# Side-chain swaps in a nanobody against a Fodinibius protein

The target is a carboxypeptidase regulatory-like domain-containing protein from Fodinibius.

Target sequence: MKSLLNLSILLLFLSVGCSKSTDSTTKEILLSGQVLELNSDSSSDPIASANVTAGGETTTSSSDGDYLLYLEPGTYELKATKNGFEPYSKSITIPEDTDGHYRDIIMTRSEN

Starting nanobody, numbered sequentially rather than by an antibody scheme: EVQLVESGGGLVQAGGSLRLSCVASGIDIDDDDMAWYRQPPGNERDWVATIFDDLTLYADSVKGRFTVSRDNAKNTLYLQMNSLEPEDTATYYCWDDDSIIWGQGTLVTVSS

Predicted starting complex, target first:
Amino acid sequence: MKSLLNLSILLLFLSVGCSKSTDSTTKEILLSGQVLELNSDSSSDPIASANVTAGGETTTSSSDGDYLLYLEPGTYELKATKNGFEPYSKSITIPEDTDGHYRDIIMTRSEN
Amino acid sequence: EVQLVESGGGLVQAGGSLRLSCVASGIDIDDDDMAWYRQPPGNERDWVATIFDDLTLYADSVKGRFTVSRDNAKNTLYLQMNSLEPEDTATYYCWDDDSIIWGQGTLVTVSS
């Protein structure tokens, strides 16, 4: 799942010669997942172009709802915003000594 | 004192099943994000599954074969592993988002 998506993202950046740039000598962990809306029938729909932040790092979700952040191990507030949706915020912890951490973000439409 | 204790590992033939348990003490796992990771011999810990808010997420390699669940009354996280393959051989770790700790792990060996 994530490896195929990660490879596709990497291939899209090959024309610029660098698909990832981290400035840290510390071990950053990949945080990835989807930004989703749950429907009443238990199905889910991706939310594109949502702003996702944690630990001062920011990204936006893709057309398939995918997001990626690189974070040092620690505890962060994972936030997501999108026009028409209630702001999302949840405390998350990024473990050390792993190949990554997967966590979806479930957003709820605003009334109005 | 916070502890996570994994159990249920062992030697099993390919195609078999195991159920892993992770008993937490010193914390209440209700509403916590929790995850299973596995560390194959000589490798880093790989993400296997996450549970949050009654939602579950699985790595592609285990989807359809593994099921994560939790019993809040017993303060226990479970991993039901079916249709085991030799590639599932690893030490399996429980992880809890709020405690920022690893359990000690339980070894699963799948023979052909």

Every structure and binding outcome here is a computational prediction, and none is a measurement.

## Phe52→Trp

What happens when Phe52, in the nanobody's CDR2, becomes tryptophan?

Prediction: The mutant ranks better than the starting design. Like phenylalanine, tryptophan rests against target Arg103 and Asp104, and its broader ring may cover the arginine more fully. Elsewhere, binder Tyr37 gains target Pro95, while binder Leu55 and Leu57 lose target Leu38 and Asp104, respectively. This becomes the template, the best design so far and the basis for further swaps.

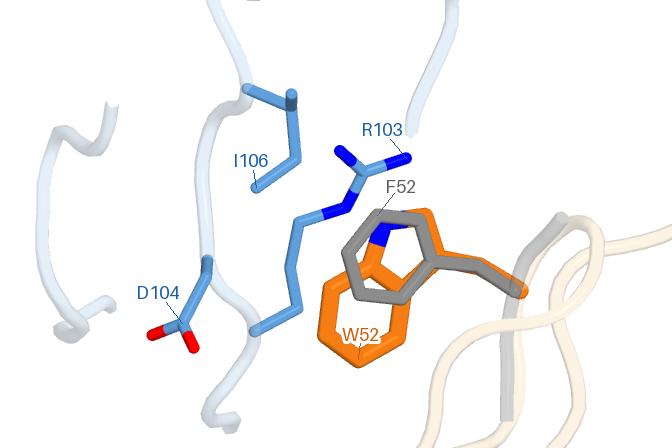
Phe52→Trp beside target Arg103, Asp104 and Ile106, with the old side chain gray, the new one orange and target residues blue. These views use one predicted model apiece and draw its polar contacts as dashes; the text follows the consensus of the predictions, so the two can differ.

## Asp53→Asn/Trp95→Ala

How does an amide in CDR2 combine with an alanine in CDR3?

Prediction: The pair ranks far worse, with no reliable placement on the target. Binder Asp53 only grazes target Lys90, whereas Trp95 lies against target Thr93 and Pro95. Losing the large ring is the likelier cause, though the swaps are not tested separately.

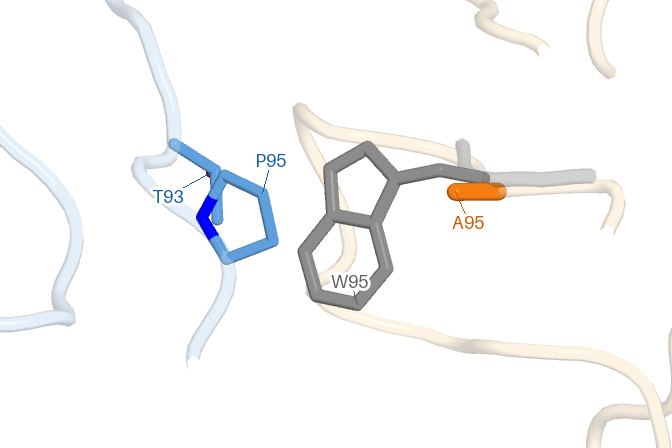
Trp95→Ala, laid onto the earlier pose, near target Thr93 and Pro95.

## Leu55→Tyr

What does an aromatic ring do at CDR2 position 55?

Prediction: The calculation favors it. Leucine touches only target Ile106, while tyrosine reaches both Ile106 and Leu38. The longer, flat side chain seems suited to spanning these two hydrophobic strand residues. Tyr55 joins Trp52 in the template.

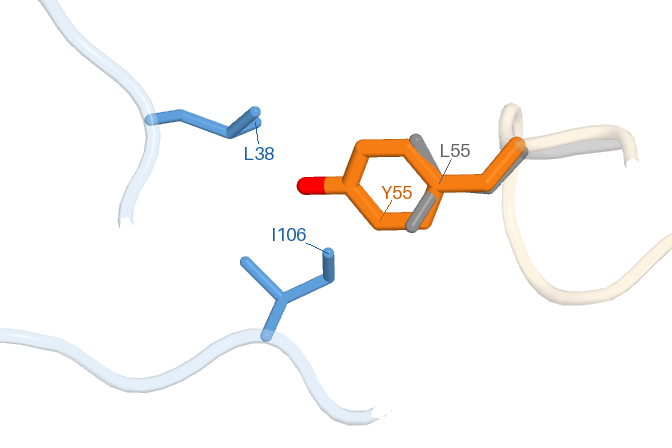
Leu55→Tyr with target Leu38 and Ile106.

## Leu57→Phe

And a ring at nearby CDR2 position 57?

Prediction: This swap is expected to hurt badly. Leucine sits against target Tyr102 and Arg103, but with phenylalanine no dependable complex emerges. A rigid ring may not fit the space that leucine fills.

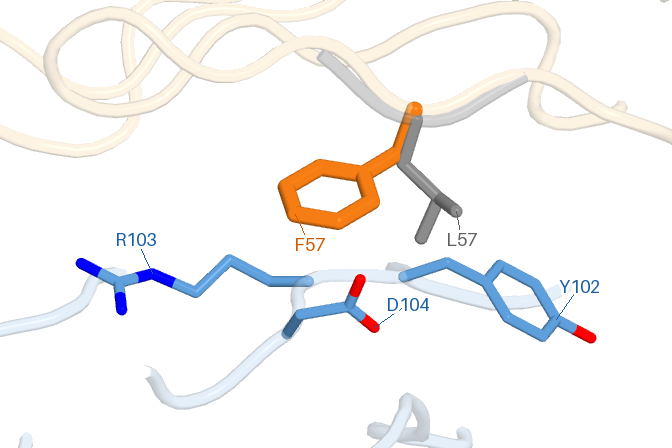
Leu57→Phe, laid onto the earlier pose, by target Tyr102, Arg103 and Asp104.

## Tyr55→Leu/Asp97→Asn

What if position 55 returns to leucine while CDR3's Asp97 loses its charge?

Prediction: The mutant is strongly disfavored, and its binding mode is uncertain. In the template, Tyr55 covers target Leu38 and Ile106, and the backbone of binder Asp97 hydrogen-bonds to target Thr93. Earlier designs dock with Leu55, so suspicion falls on the asparagine, although a backbone bond does not explain why that side chain would matter.

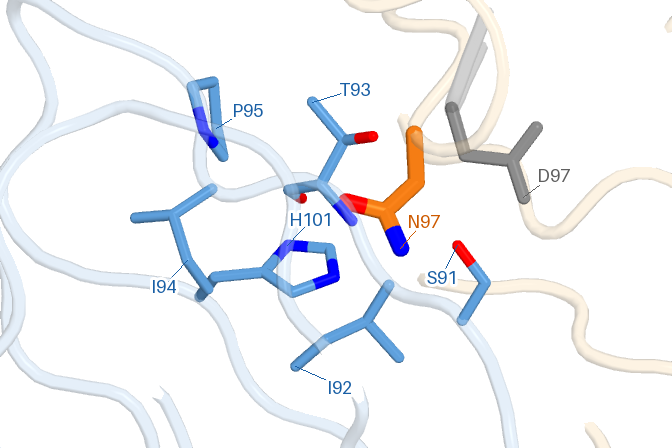
Asp97→Asn, laid onto the earlier pose, near target Ile92, Thr93, Pro95 and His101.

## Asp33→Gly

How does the binder fare with no side chain at CDR1 position 33?

Prediction: It ranks worse. Aspartate forms a salt bridge with target Arg103, and glycine makes no lasting contact. Binder Asp97 takes over the pairing with Arg103, and both it and Trp95 gain hydrogen bonds to the backbone of target Thr93, which may soften the loss. Binder Asp46 loses contact with target Asp99.

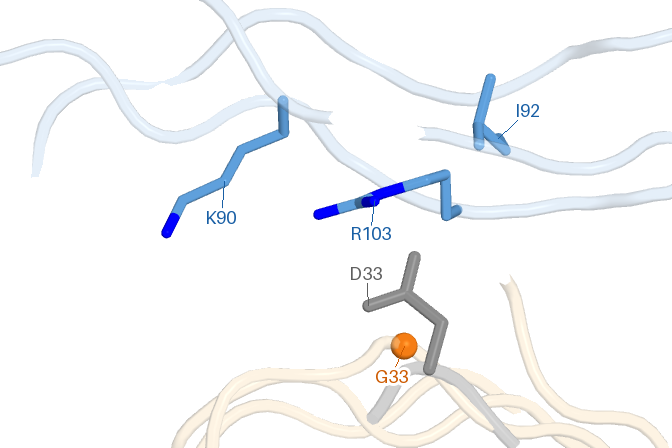
Asp33→Gly with target Lys90, Ile92 and Arg103.

## Thr50→Tyr

What follows from putting tyrosine at CDR2 position 50?

Prediction: The ranking is far worse. Threonine hydrogen-bonds to the backbone of target Tyr102, and the mutant finds no convincing pose. Tyrosine also has a hydroxyl, but carries it beyond a bulky ring, probably too far out to make the same bond.

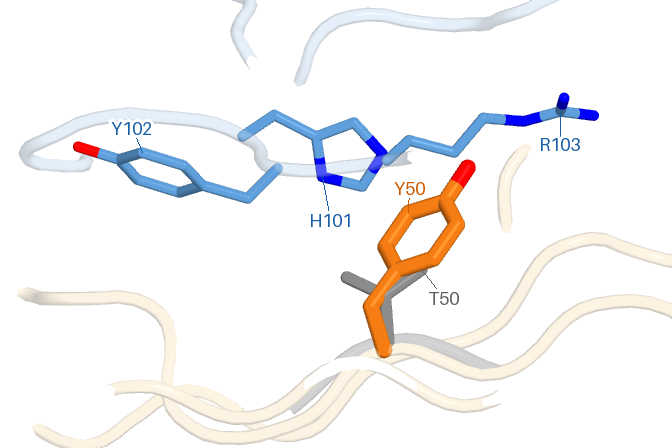
Thr50→Tyr, laid onto the earlier pose, beside target His101, Tyr102 and Arg103.

## Tyr55→Leu/Leu57→Val

What is the effect of two smaller side chains in CDR2?

Prediction: Together they are expected to hurt a great deal. Leu55 keeps target Ile106 but gives up Leu38, and Val57 keeps target Tyr102 but gives up Arg103. Each loses a partner, so the thinner coverage may reflect both swaps.

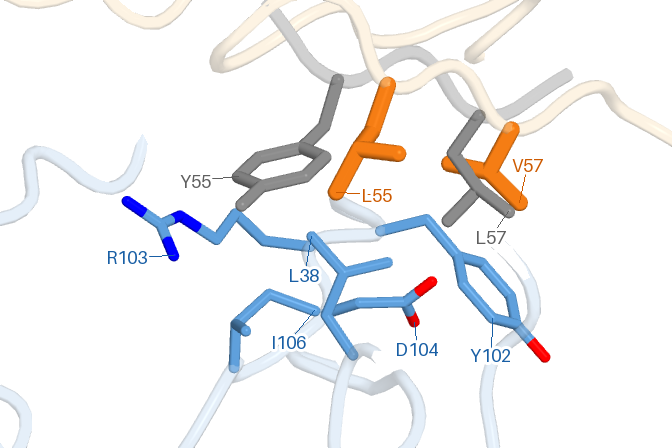
Tyr55→Leu/Leu57→Val with target Leu38, Tyr102, Arg103, Asp104 and Ile106.

## Thr50→Val

How does valine, nearly the same shape as threonine, do at position 50?

Prediction: The calculation strongly disfavors it and cannot settle on a pose. Valine has a methyl in place of the hydroxyl that bonds to the backbone of target Tyr102. Since size hardly changes, the result points to that hydrogen bond as the thing that matters.

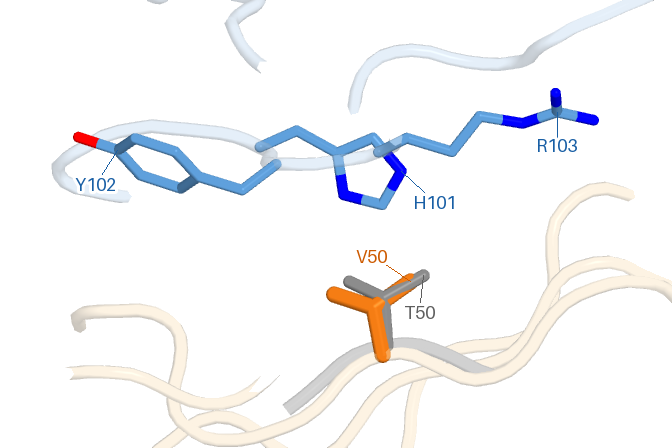
Thr50→Val, laid onto the earlier pose, beside target His101, Tyr102 and Arg103.

## Thr50→His/Tyr55→Asp

What about histidine at 50 together with aspartate at 55?

Prediction: This mutant ranks far worse and has no trustworthy docked position. Histidine is probably ill-shaped for threonine's bond to the target Tyr102 backbone, and aspartate would bring a charge to hydrophobic target Leu38 and Ile106. Either could be responsible.

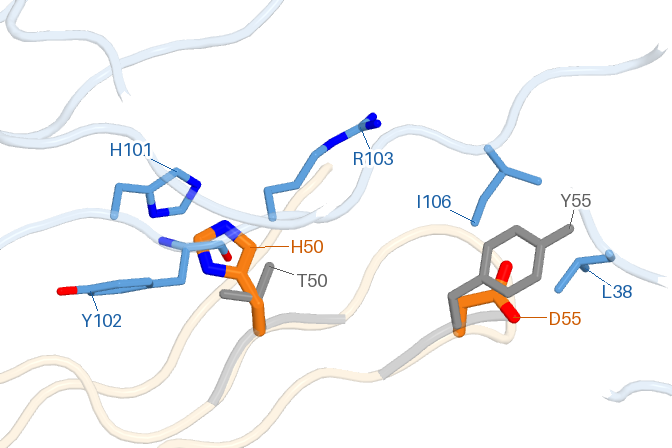
Thr50→His/Tyr55→Asp, laid onto the earlier pose, with target Leu38, Tyr102 and Ile106.

## Asp33→Leu

What does a hydrophobic side chain do at position 33?

Prediction: Leucine is expected to hurt severely. It cannot replace aspartate's salt bridge with target Arg103, and no clear binding mode remains. Nonpolar bulk beside a charged group may be harder to accommodate than the gap left by glycine.

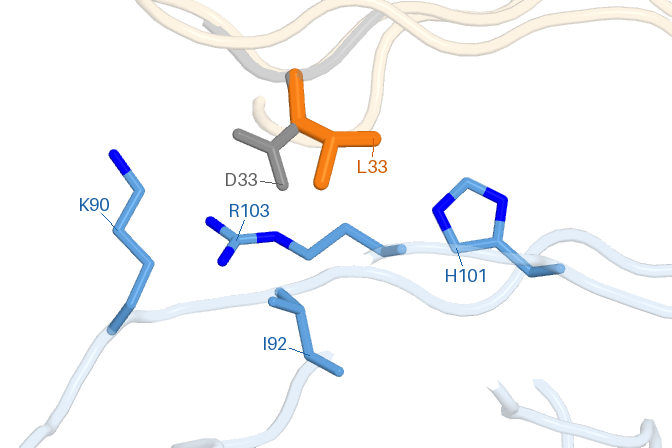
Asp33→Leu, laid onto the earlier pose, near target Ile92, His101 and Arg103.

## Leu57→Tyr

How does a ring with a hydroxyl fare at position 57?

Prediction: It ranks far below the template. Leucine's fit against target Tyr102 and Arg103 gives way to an uncertain pose. Tyrosine and phenylalanine behave alike, suggesting that their shared ring is the difficulty.

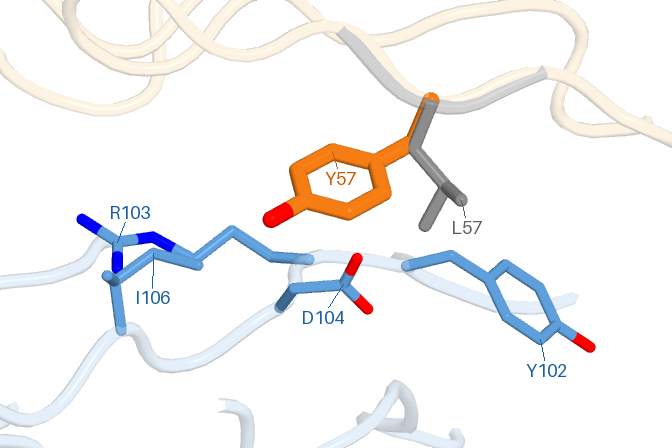
Leu57→Tyr, laid onto the earlier pose, by target Tyr102, Arg103, Asp104 and Ile106.

## Tyr55→Leu/Leu57→Phe

What if the aromatic side chain moves from position 55 to 57?

Prediction: The exchange is heavily disfavored, with no credible complex. It removes both the tyrosine on target Leu38 and Ile106 and the leucine on target Tyr102 and Arg103. Phe57 alone has a similar effect, and a smaller neighbor does not rescue it.

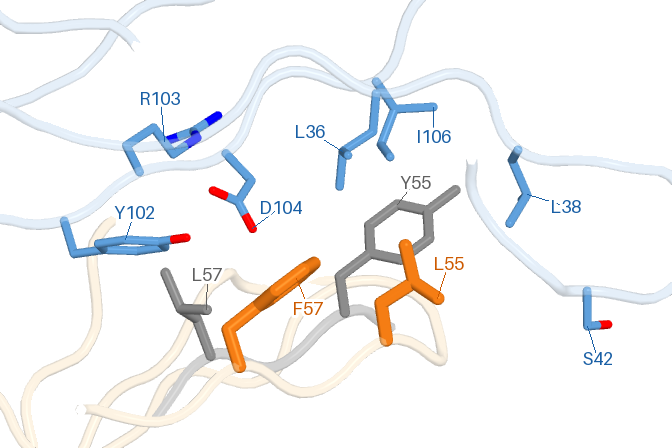
Tyr55→Leu/Leu57→Phe with target Leu38, Tyr102, Arg103 and Ile106.

## Asp33→Ser

How does a small, neutral, polar residue do at position 33?

Prediction: Serine ranks far worse. The salt bridge to target Arg103 dwindles to a faint touch, though binder Trp95 gains a hydrogen bond to the target Thr93 backbone. Unlike in the glycine mutant, binder Asp97 forms no replacement salt bridge, which may explain the steeper fall.

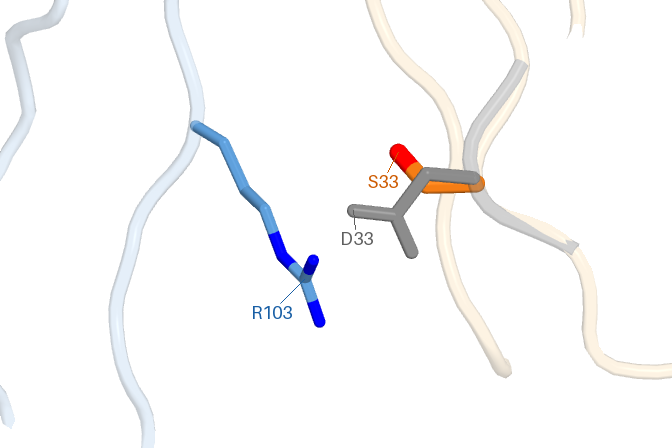
Asp33→Ser near target Arg103, with the old binder laid onto the new pose.

## Asp33→Glu/Asp97→Glu

What happens when the acids in CDR1 and CDR3 each grow by one carbon?

Prediction: The double swap is expected to help. Glu33 keeps the salt bridge with target Arg103, also lies against that residue, and adds a hydrogen bond to target His101. Binder Glu97 makes the same backbone bond to target Thr93 as before. The new contacts suggest that extra reach at 33 is useful, but neither swap is tested alone. Both enter the template.

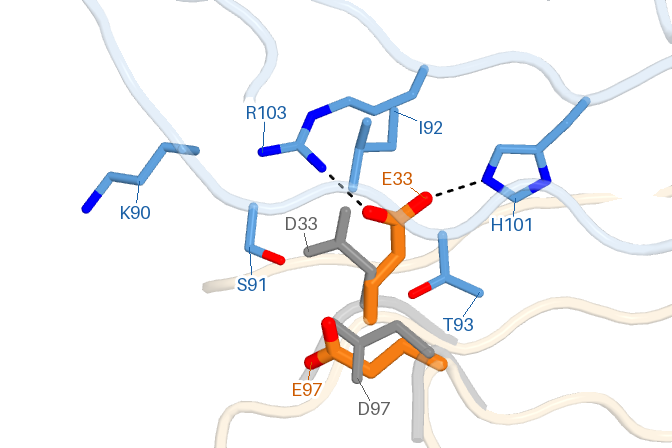
Asp33→Glu/Asp97→Glu with target Ile92, Thr93, His101 and Arg103.

## Tyr55→Arg/Leu57→Val

How does arginine at 55 combine with valine at 57?

Prediction: The calculation strongly disfavors the pair and gives no firm pose. Arginine would put a charge where tyrosine meets target Leu38 and Ile106. Valine is shorter than Leu57, which in this template touches target Tyr102, Arg103 and Asp104. Their separate effects are unknown.

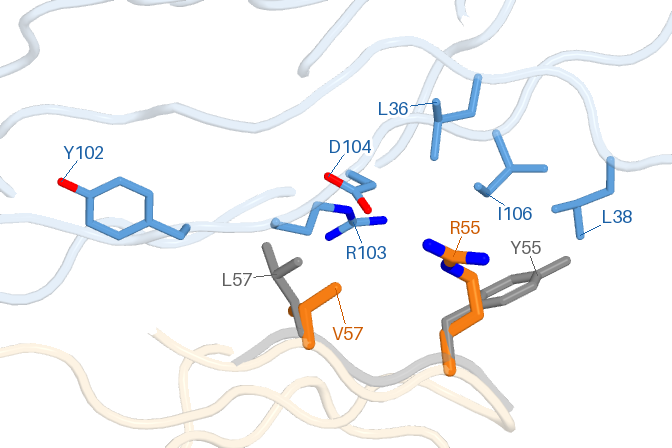
Tyr55→Arg/Leu57→Val, laid onto the earlier pose, with target Leu38, Tyr102, Arg103, Asp104 and Ile106.

## Glu33→Gln

What if position 33 keeps its length but becomes neutral?

Prediction: The mutant ranks far worse, and its placement is unreliable. Glutamine could in principle still hydrogen-bond to target His101, but it cannot form glutamate's salt bridge with Arg103. As with glycine, leucine and serine, the missing negative charge is the likely cause.

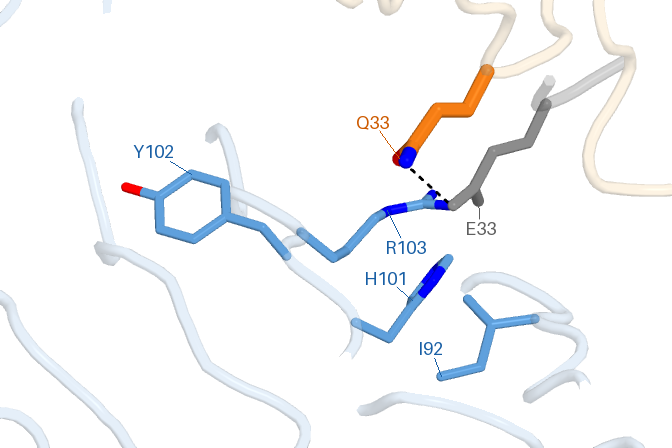
Glu33→Gln with target Ile92, His101, Tyr102 and Arg103.

## Glu97→Asn

What does a shorter, neutral side chain do at binder position 97?

Prediction: It is expected to hurt considerably. The pose shifts, and the residue trades its backbone bond to target Thr93 for one to Arg103, which it also rests against. Binder Tyr37 loses target Pro95, and binder Glu44 and Asp46 lose target Asp99. Both Asn97 mutants fare poorly, so an acid here may help position the binder, even without a salt bridge in the template.

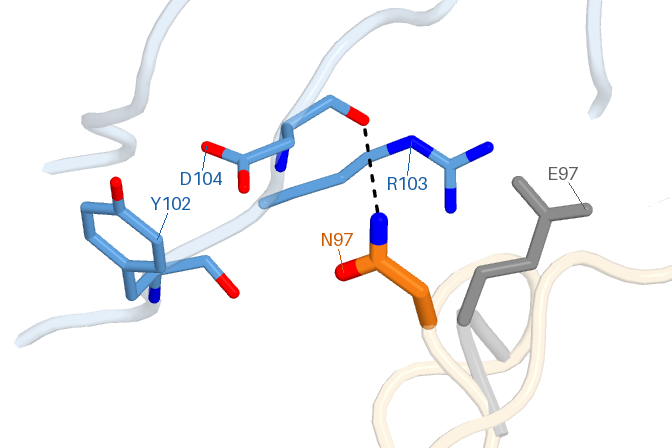
Glu97→Asn near target Tyr102, Arg103 and Asp104, with the old binder laid onto the new pose.

## Leu57→Ile

How does leucine's isomer fare at position 57?

Prediction: Isoleucine ranks far worse. It keeps target Tyr102 but loses Arg103 and Asp104. Binder Glu97 gains contacts with target Ile92 and Thr93, but Glu33 no longer lies against Arg103, and binder Glu44 and Asp46 lose target Asp99. Like valine, isoleucine branches next to the backbone, so shape seems to count for more than hydrophobicity alone.

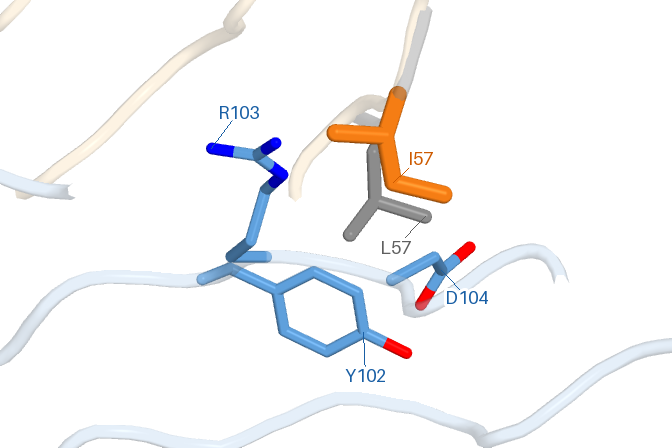
Leu57→Ile with target Tyr102, Arg103 and Asp104.

## Which design ranks best overall?

The best carries Asp33→Glu/Phe52→Trp/Leu55→Tyr/Asp97→Glu. It ranks far better than the starting nanobody, and its interface is predicted with confidence.

Final sequence: EVQLVESGGGLVQAGGSLRLSCVASGIDIDDDEMAWYRQPPGNERDWVATIWDDYTLYADSVKGRFTVSRDNAKNTLYLQMNSLEPEDTATYYCWDEDSIIWGQGTLVTVSS

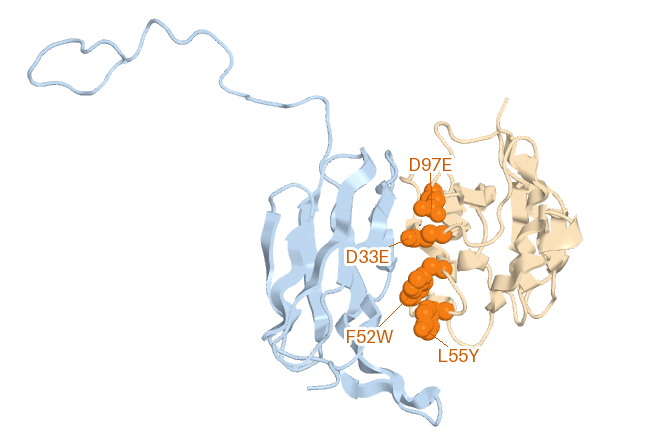
The whole final complex, with the target pale blue, the binder pale orange and the side chains that differ from the start as orange spheres.

## What does this target want from a binder?

The predictions favor a binder built around the target strand from His101 to Arg103. Binder position 33 needs an acid to pair with Arg103, and the best design has glutamate both there and at 97. In CDR2, the preferences are threonine at 50 to bond with the target Tyr102 backbone, tryptophan at 52 over Arg103 and Asp104, tyrosine at 55 across Leu38 and Ile106, and leucine at 57 against Tyr102 through Asp104.

Binder Trp95 covers target Thr93, Pro95 and His101, and is probably worth keeping. Framework residues Tyr37, Glu44 through Trp47, and Trp102 hold the target loop from Pro95 to Gly100, though no swap tests them.

The calculation disfavors neutral residues at 33, asparagine at 97, and every replacement tried for Thr50 or Leu57, even those of similar size. Charges at 55 also look unwise, though they appear only alongside other swaps. Added bulk is expected to help at 52 and 55, while rings at 50 or 57 are expected to hurt.